The target is archaeal prefoldin subunit beta: MRLLKEGLKITSSEIPPQIQQQIIRMQQLQQSLELLISQRTQLEIQLRETEMALKELEGVKPEDAVYKIVGPLLVKADPSKVKGELEDLKVSIDTRIKTLKRQEERSRQQLEEMREKIQAALQGGVSPAG

The starting nanobody, numbered sequentially along its chain: EVQLVESGGGLVQPGGSLRLSCAASGFSLSSAGYIHWVRRAPGKGEELVARIYIRSGSTYYADSVKGRFTISADISKNTAYLQMNSLRVEDTAVYYCARSYLFFLIYPPDGGSGHWGQGTLVTVSS

Backbone model:
């Protein structure tokens, strides 16, 4: 059983079973939060790529051709339609990021509450198993 | 200034090999999304030959070149490569390297976008 990283130094054999179970639950929540952060980070990279692509389309001249990449094919495309697709993608990614940030915030609050309760129980509220 | 410069083209016999280089300047290749090799043969449109997603190293090849061509990138040299083996007459084309962030390319970039090179001619002839 892994101990908490932030200053709690006792051997795992001294932790009561009730508190051991809470530590396991806290570790599971921490792993879930790390997954949420990873997913949001990947979406933020995708958002940046979408924004850069939109900026590139602003620079398109009348003599320039725009092609969509479809497997090995370059298919000539209407710049305004490509721009619309990218704007829709941007809105979709932005919405998903906002949802993940709210889930991250809730998970962080829950994790901090669990950490405080475990720390208090080990230091004075609940006697460690002897 | 953002530039891509192709080199390594030339005249080669069928069955021969060439290695094309795409030197990037004005930006780091590590920040590019995709690098593509595109070719234009006489009387034909543009064909995507190979692409690499720089972050993952994931590659894609047209069926016409699969097993014969290899795309790669060397971040430390800020250069992408196309190793072309077992060349055929139908591989004769001007080869361009191109940069994109997503599913589209702007071509030809007459100094506007700066995401396409000038091209390097490959001629496969006996």
């Amino acid at each position: 059983m892994r101990l908490l990283k932030e200053g709690l130094k006792i051997t795992s054999s001294e932790i009561p079973p009730q508190i051991q179970q809470q530590i396991i639950r806290m570790q599971q929540l921490q792993q879930s939060l790390e997954l949420l952060i990873s997913q949001r980070t990947q979406l933020e990279i995708q958002l940046r790529e979408t924004e850069m692509a939109l900026k590139e389309l602003e620079g398109v001249k009348p003599e320039d051709a725009v092609y969509k990449i479809v497997g090995p094919l370059l298919v000539k495309a209407d710049p305004s339609k490509v721009k619309g697709e990218l704007e829709d993608l941007k809105v979709s990614i932005d919405t998903r990021i906002k949802t993940l940030k709210r889930q991250e915030e809730r998970s962080r609050q829950q994790l901090e509450e669990m950490r405080e309760k475990i720390q208090a129980a080990l230091q004075g509220g609940v006697s460690p198993a002897g | 200034e953002v530039q891509l410069v192709e080199s390594g083209g030339g005249l080669v016999q069928p069955g021969g090999s060439l290695r094309l280089s795409c030197a990037a300047s004005g930006f780091s290749l590590s920040s590019a999304g995709y690098i593509h090799w595109v070719r234009r043969a006489p009387g034909k449109g543009e064909e995507l030959v190979a692409r690499i997603y720089i972050r993952s190293g994931s590659t894609y090849y047209a069926d016409s070149v699969k097993g014969r061509f290899t795309i790669s990138a060397d971040i430390s040299k800020n250069t992408a490569y196309l190793q072309m083996n077992s060349l055929r007459v139908e591989d004769t084309a001007v080869y361009y390297c191109a940069r994109s962030y997503l599913f589209f390319l702007i071509y030809p970039p007459d100094g506007g976008s700066g995401h396409w090179g000038q091209g390097t001619l490959v001629t496969v002839s006996s």

Nothing here is measured in the lab; every structure and every effect is a computed prediction.

## Mutant 1: R51Y

R51Y is flagged for a predicted loss of affinity. In the starting design, Arg51 of the binder's CDR2 only grazes target Ile69 and Gly71. The tyrosine mutant has no reliable pose, and such light contacts do not explain the loss.

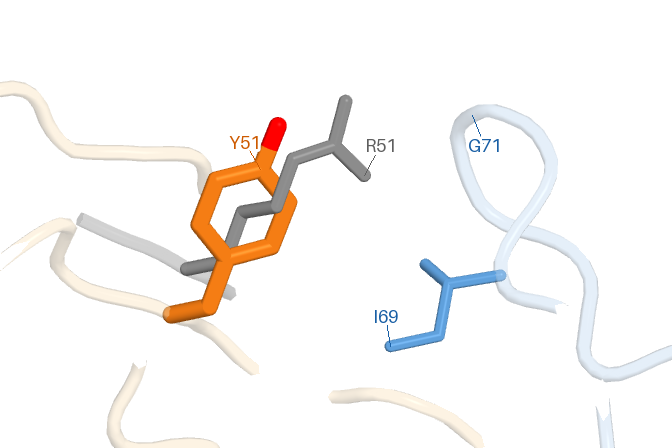
R51Y beside target Ile69 and Gly71, with the old side chain gray, the new one orange and target residues blue. In every panel, a dashed line is a polar contact in that particular model; the description keeps to bonds found in a majority of the models.

## Mutant 2: Y101K and F103E

One would expect Y101K with F103E to bind more weakly than the starting design. In CDR3, Tyr101 lies against target Glu49 and Met52, while Phe103 leans on target Lys68 and pairs its backbone with Ile69. The mutant cannot be placed with confidence. The new charges look complementary on paper, but may not repay the cost of stripping away their water.

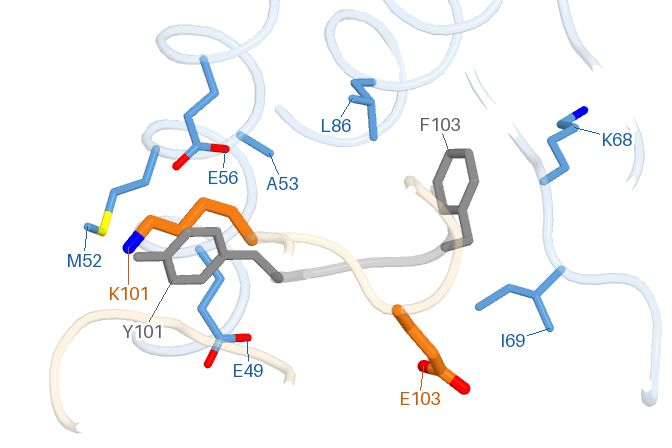
Y101K and F103E among target Glu49, Met52, Lys68 and Ile69.

## Mutant 3: R55I and L105N

With R55I and L105N, predicted affinity sinks far below the starting design. Arg55 in CDR2 touches target Ile45; Leu105 in CDR3 pairs its backbone with target Tyr67 and rests against Ile69 and Leu74. No convincing pose emerges. I suspect the polar asparagine suits those greasy neighbours poorly, though the two edits cannot be separated.

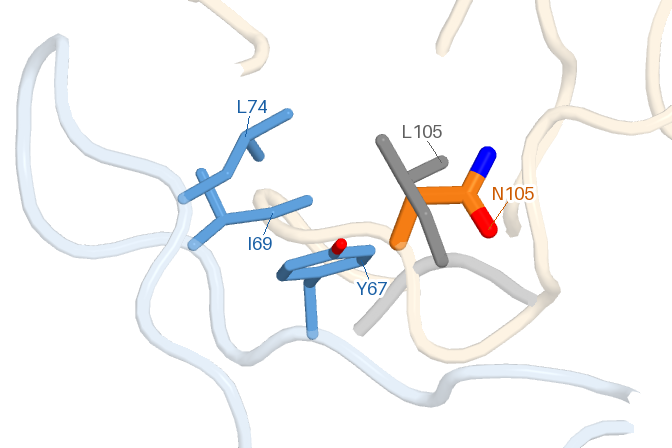
L105N laid onto the earlier design's pose, with target Tyr67, Ile69 and Leu74.

## Mutant 4: F103N and P109A

The verdict on F103N with P109A is improved predicted binding, and both are carried forward. In CDR3, Asn103 gives up the contact with target Lys68 but keeps the backbone hydrogen bond to Ile69. Where Pro109 had no steady partner, Ala109 touches target Glu63 and bonds through its backbone to Asp64, plausibly because removing proline frees an amide NH. Binder Leu102 also gains target Leu86, and binder Tyr60 loses target Pro72. Neither edit can take sole credit.

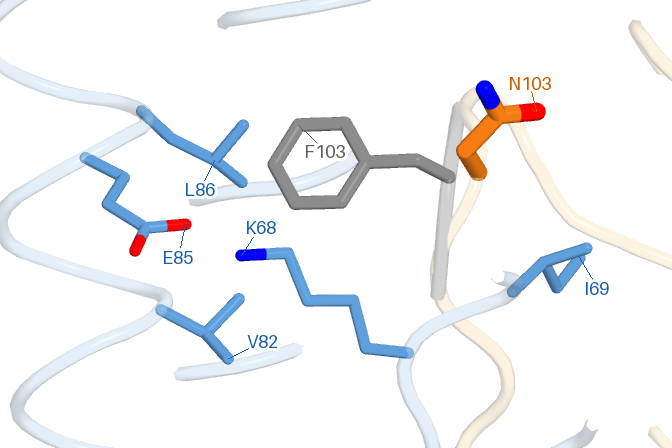
F103N with target Lys68, Ile69, Val82, Glu85 and Leu86.

## Mutant 5: R51L

R51L draws a flag for a large predicted affinity loss against the best design so far. Arg51 in CDR2 merely brushes target Ile69, and leucine makes no lasting contact. That hardly accounts for the drop. Since tyrosine also fares poorly here, the arginine may support the binder's own structure.

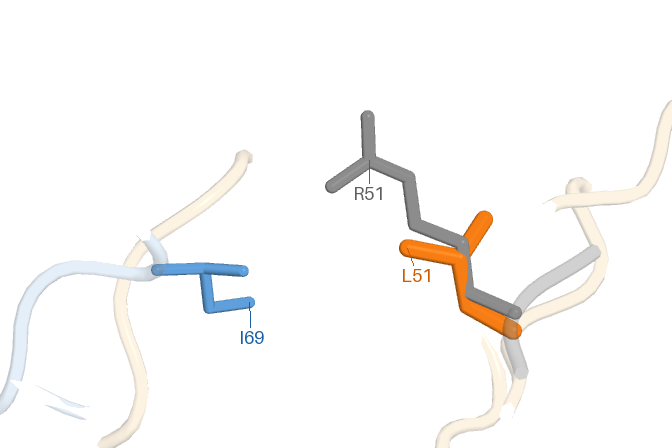
R51L next to target Ile69.

## Mutant 6: D110Q

One would expect D110Q to bind more weakly than the best design so far. Asp110 in CDR3 forms a salt bridge with target Lys61, whereas the neutral glutamine finds no steady partner. With only one edit in play, the lost charge pair is the likely cause.

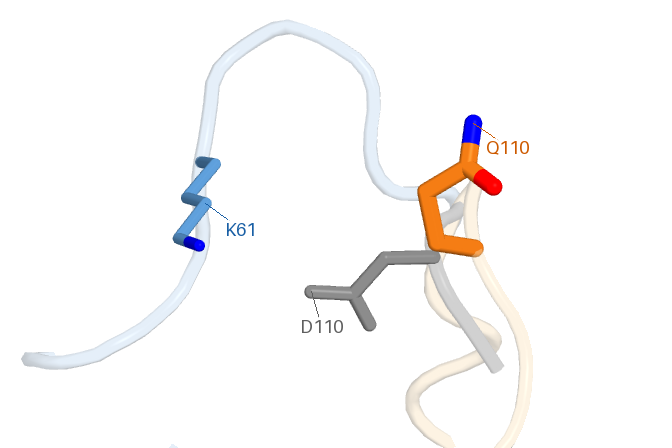
D110Q next to target Lys61.

## Mutant 7: F104W and L105W

With F104W and L105W, modelled affinity falls below the best design so far. The pose shifts, with CDR3 slipping by one residue. Trp104 leaves phenylalanine's site on target Val82 and Leu86 to touch Lys68 and pair with the Ile69 backbone. Trp105 fills the vacated site, also meeting target Ala53 and Val66. Binder Ile106 inherits Leu105's backbone bond to target Tyr67 and its Ile69 contact, abandoning Glu56 and Val60. Two indoles are perhaps too bulky for the original register.

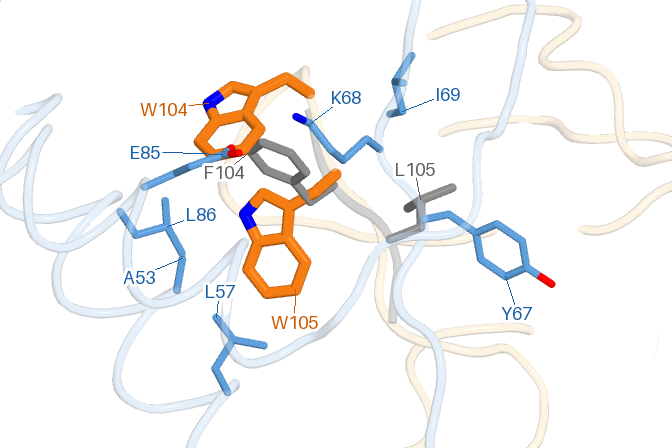
F104W and L105W, with the old binder laid onto the new pose, near target Ala53, Tyr67, Lys68, Ile69 and Leu86.

## Mutant 8: Y101N and A109N

The computed verdict on Y101N with A109N is sharply reduced binding. In the best design so far, binder Tyr101 spreads over target Glu49, Met52 and Glu56, and binder Ala109 meets target Glu63 and Asp64. The mutant has no dependable pose. Asparagine may be too small and polar to cover the helix as tyrosine does, but either CDR3 edit could be responsible.

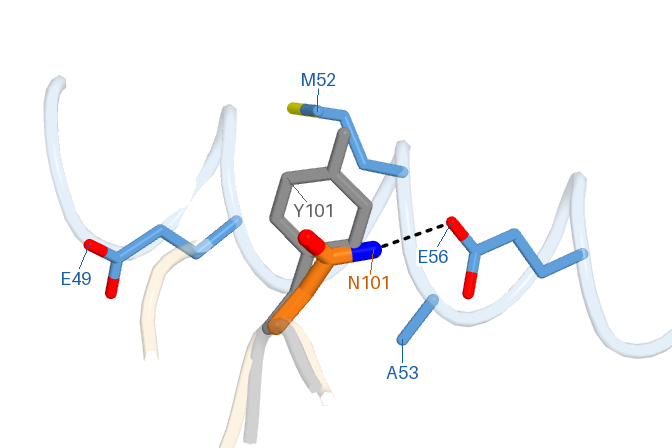
Y101N with target Glu49, Met52, Ala53 and Glu56.

## Mutant 9: R55S and Y107R

R55S with Y107R is flagged for a predicted affinity gain and becomes the best design so far. Ser55 in CDR2 lets go of target Ile45. Arg107 in CDR3 loses tyrosine's packing against target Tyr67 but retains the backbone bond to Ala65. Lost contacts do not explain a gain, and neither edit is isolated, but both packing interactions appear dispensable.

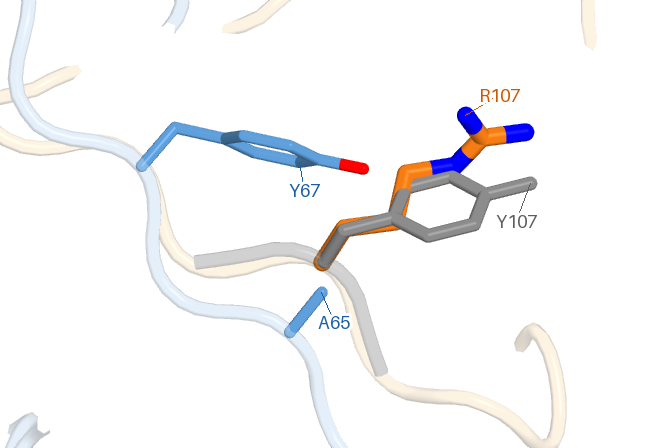
Y107R beside target Ala65 and Tyr67.

## Mutant 10: R107L and P108R

One would expect weaker binding from R107L with P108R than from the best design so far. In CDR3, Leu107 keeps the backbone bond to target Ala65 and adds contact with Tyr67. Pro108 only skims target Asp64, while Arg108 presses against it and hydrogen-bonds to the backbone of Glu56 and Gly59. Binder Leu102 also reaches target Glu49. These additions leave the loss unexplained; perhaps proline's stiffness matters more.

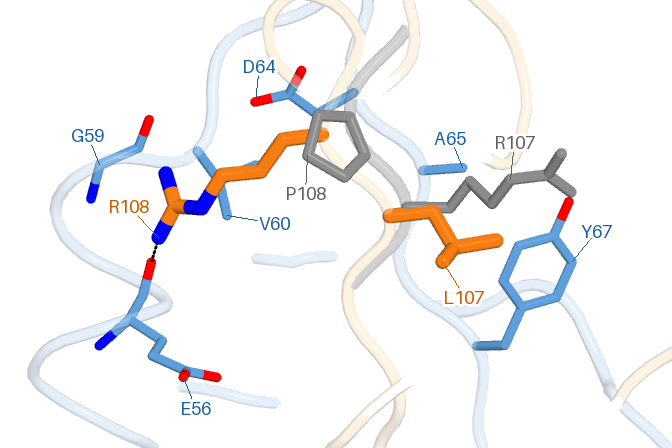
R107L and P108R with target Glu56, Gly59, Asp64, Ala65 and Tyr67.

## Mutant 11: I106Y and P108V

With I106Y and P108V, predicted affinity drops far below the best design so far. In CDR3, Ile106 nestles against target Glu56 and Val60, and Pro108 just reaches target Asp64. The mutant cannot be positioned reliably. Tyrosine may crowd the isoleucine's site, and losing the proline may again loosen the loop.

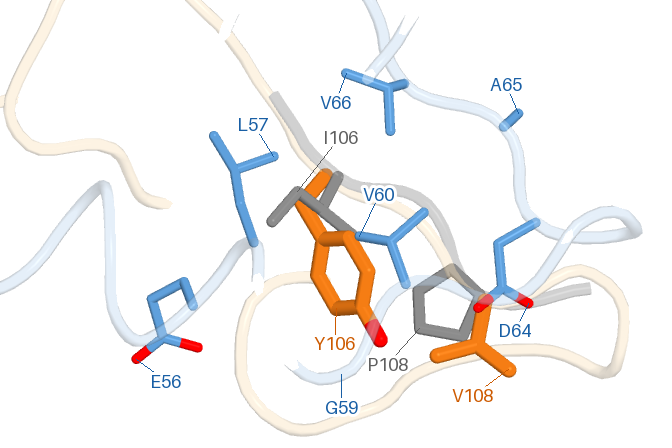
I106Y and P108V with target Glu56, Leu57, Val60 and Asp64.

## Mutant 12: Y101H and A109G

The verdict on Y101H with A109G is essentially unchanged predicted binding, so neither is kept. His101 retains tyrosine's contacts with target Glu49 and Met52, trades Glu56 for Ala53, and hydrogen-bonds to Glu49. Gly109 loses target Glu63 but preserves the backbone bond to Asp64. Elsewhere in CDR3, Leu102 gains packing and a backbone bond with target Glu49, and Arg107 meets target Tyr67. Gains and losses may simply cancel.

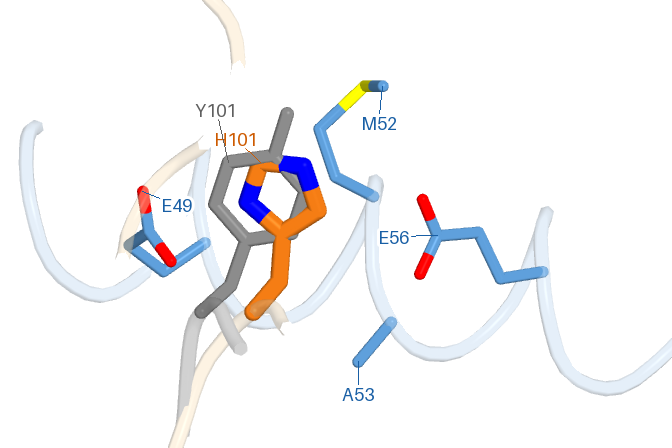
Y101H facing target Glu49, Met52, Ala53 and Glu56.

## Mutant 13: G33N and Y101I

G33N with Y101I raises a flag for lower predicted affinity. Gly33 in CDR1 scarcely meets target Glu49, whereas Asn33 packs against it and forms a hydrogen bond. Ile101 in CDR3 keeps target Glu49, Met52 and Glu56 and adds Ala53. The contacts offer no reason for the loss. A preference for a flat ring at 101 would fit the mutants so far, though each carries a second edit.

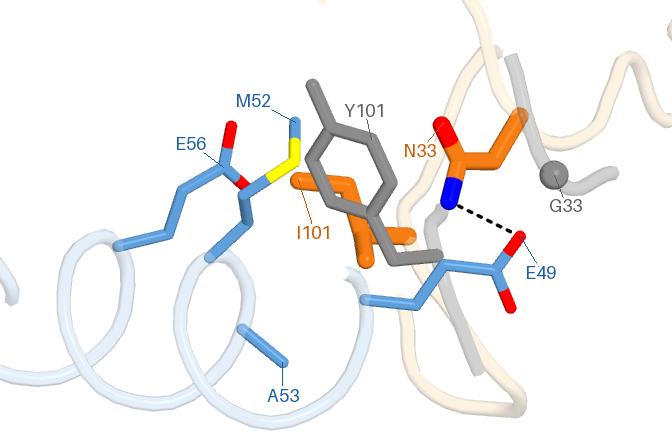
G33N and Y101I with target Glu49, Met52, Ala53 and Glu56.

## Mutant 14: R51L

One would expect R51L, now made in the design carrying Ser55 and Arg107, to bind more weakly than the best design so far. The binder loses arginine's faint contacts with target Ile69 and Gly71, while its Arg107 picks up target Tyr67. The penalty is milder than before, but again suggests a role for Arg51 beyond direct contact.

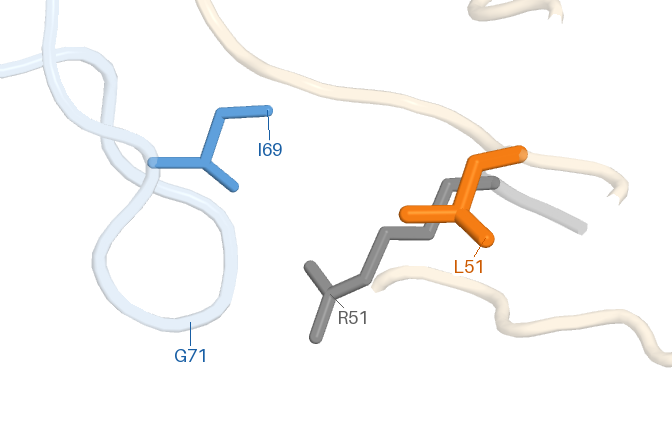
R51L beside target Ile69 and Gly71.

## Mutant 15: L102V and R107K

With L102V and R107K, predicted affinity stays about level with the best design so far, and neither is kept. In CDR3, Val102 touches target Ala53 and Leu86 just as leucine does. Lys107 maintains the backbone bond to target Ala65 and adds contact with Tyr67. Both edits conserve side-chain character, which is probably why they are tolerated.

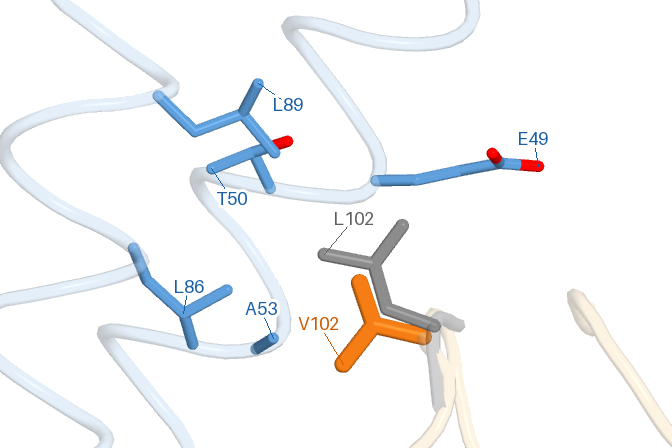
L102V among target Glu49, Thr50, Ala53, Leu86 and Leu89.

## Mutant 16: F104I

The verdict on F104I is improved predicted binding, and the edit is kept. Phe104 in CDR3 contacts target Val82 and Leu86; isoleucine retains only Val82, while binder Leu102 gains target Glu49. The credit belongs to this single edit. My inference is that a smaller hydrophobic side chain lets the loop settle more comfortably, consistent with the slippage in the double tryptophan mutant.

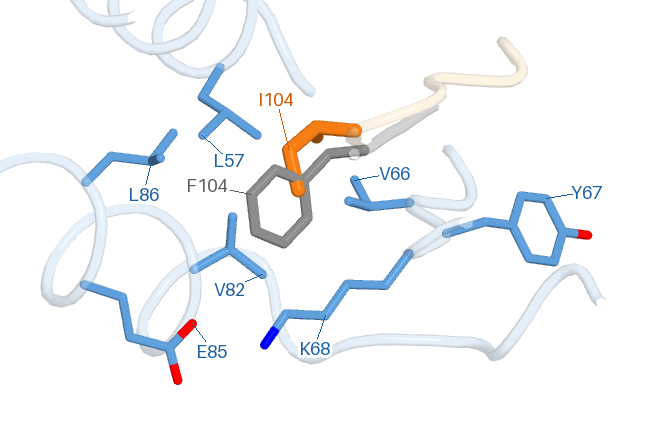
F104I among target Leu57, Val66, Val82 and Leu86.

## The best design

Mutant 16 is the best overall, carrying R55S, F103N, F104I, Y107R and P109A. It is predicted to bind far better than the start, with moderate confidence in the modelled interface.

Its sequence: EVQLVESGGGLVQPGGSLRLSCAASGFSLSSAGYIHWVRRAPGKGEELVARIYISSGSTYYADSVKGRFTISADISKNTAYLQMNSLRVEDTAVYYCARSYLNILIRPADGGSGHWGQGTLVTVSS

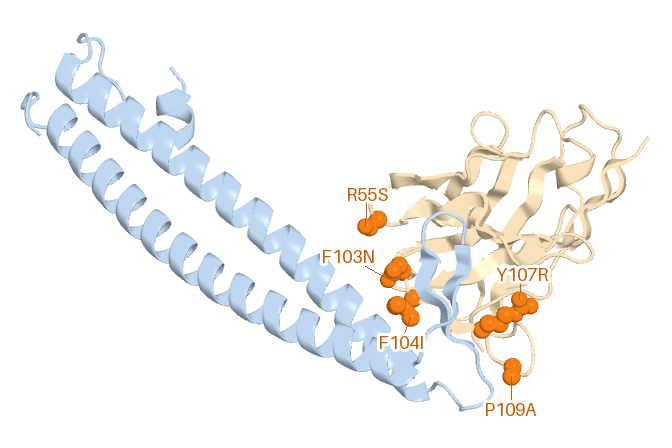
The final complex, with the target pale blue, the binder pale orange and side chains that differ from the start as orange spheres.

## What this target wants

The predictions favor a CDR3 that runs along the target's strand, with binder positions 103, 105 and 107 pairing backbone to backbone with target Ile69, Tyr67 and Ala65. Aromatics are unnecessary at 103 and 107, where asparagine and a basic residue, respectively, serve well.

Moderately sized aliphatic side chains are favored for packing: leucine or valine at 102 against the target helix, Ile104 on target Val82, Leu105 on target Ile69 and Leu74, and Ile106 on target Glu56, Leu57 and Val60. Tyrosine or histidine at 101 covers target Glu49 and Met52. Further along, the favored loop keeps Pro108, a small residue at 109 whose backbone reaches target Asp64, and Asp110, seemingly for target Lys61.

Around this core, binder Tyr53 hydrogen-bonds to target Glu49, binder Arg99 and His115 engage target Glu56, and framework Leu48 pairs with target Pro72, though no mutant tests these positions.

The predictions argue most directly against replacing binder Arg51 or neutralizing Asp110. Paired edits also caution against bulky rings across 104 to 106, a polar residue at 105, and losing the ring at 101 or the proline at 108. Extra contacts alone are a poor guide to predicted affinity here.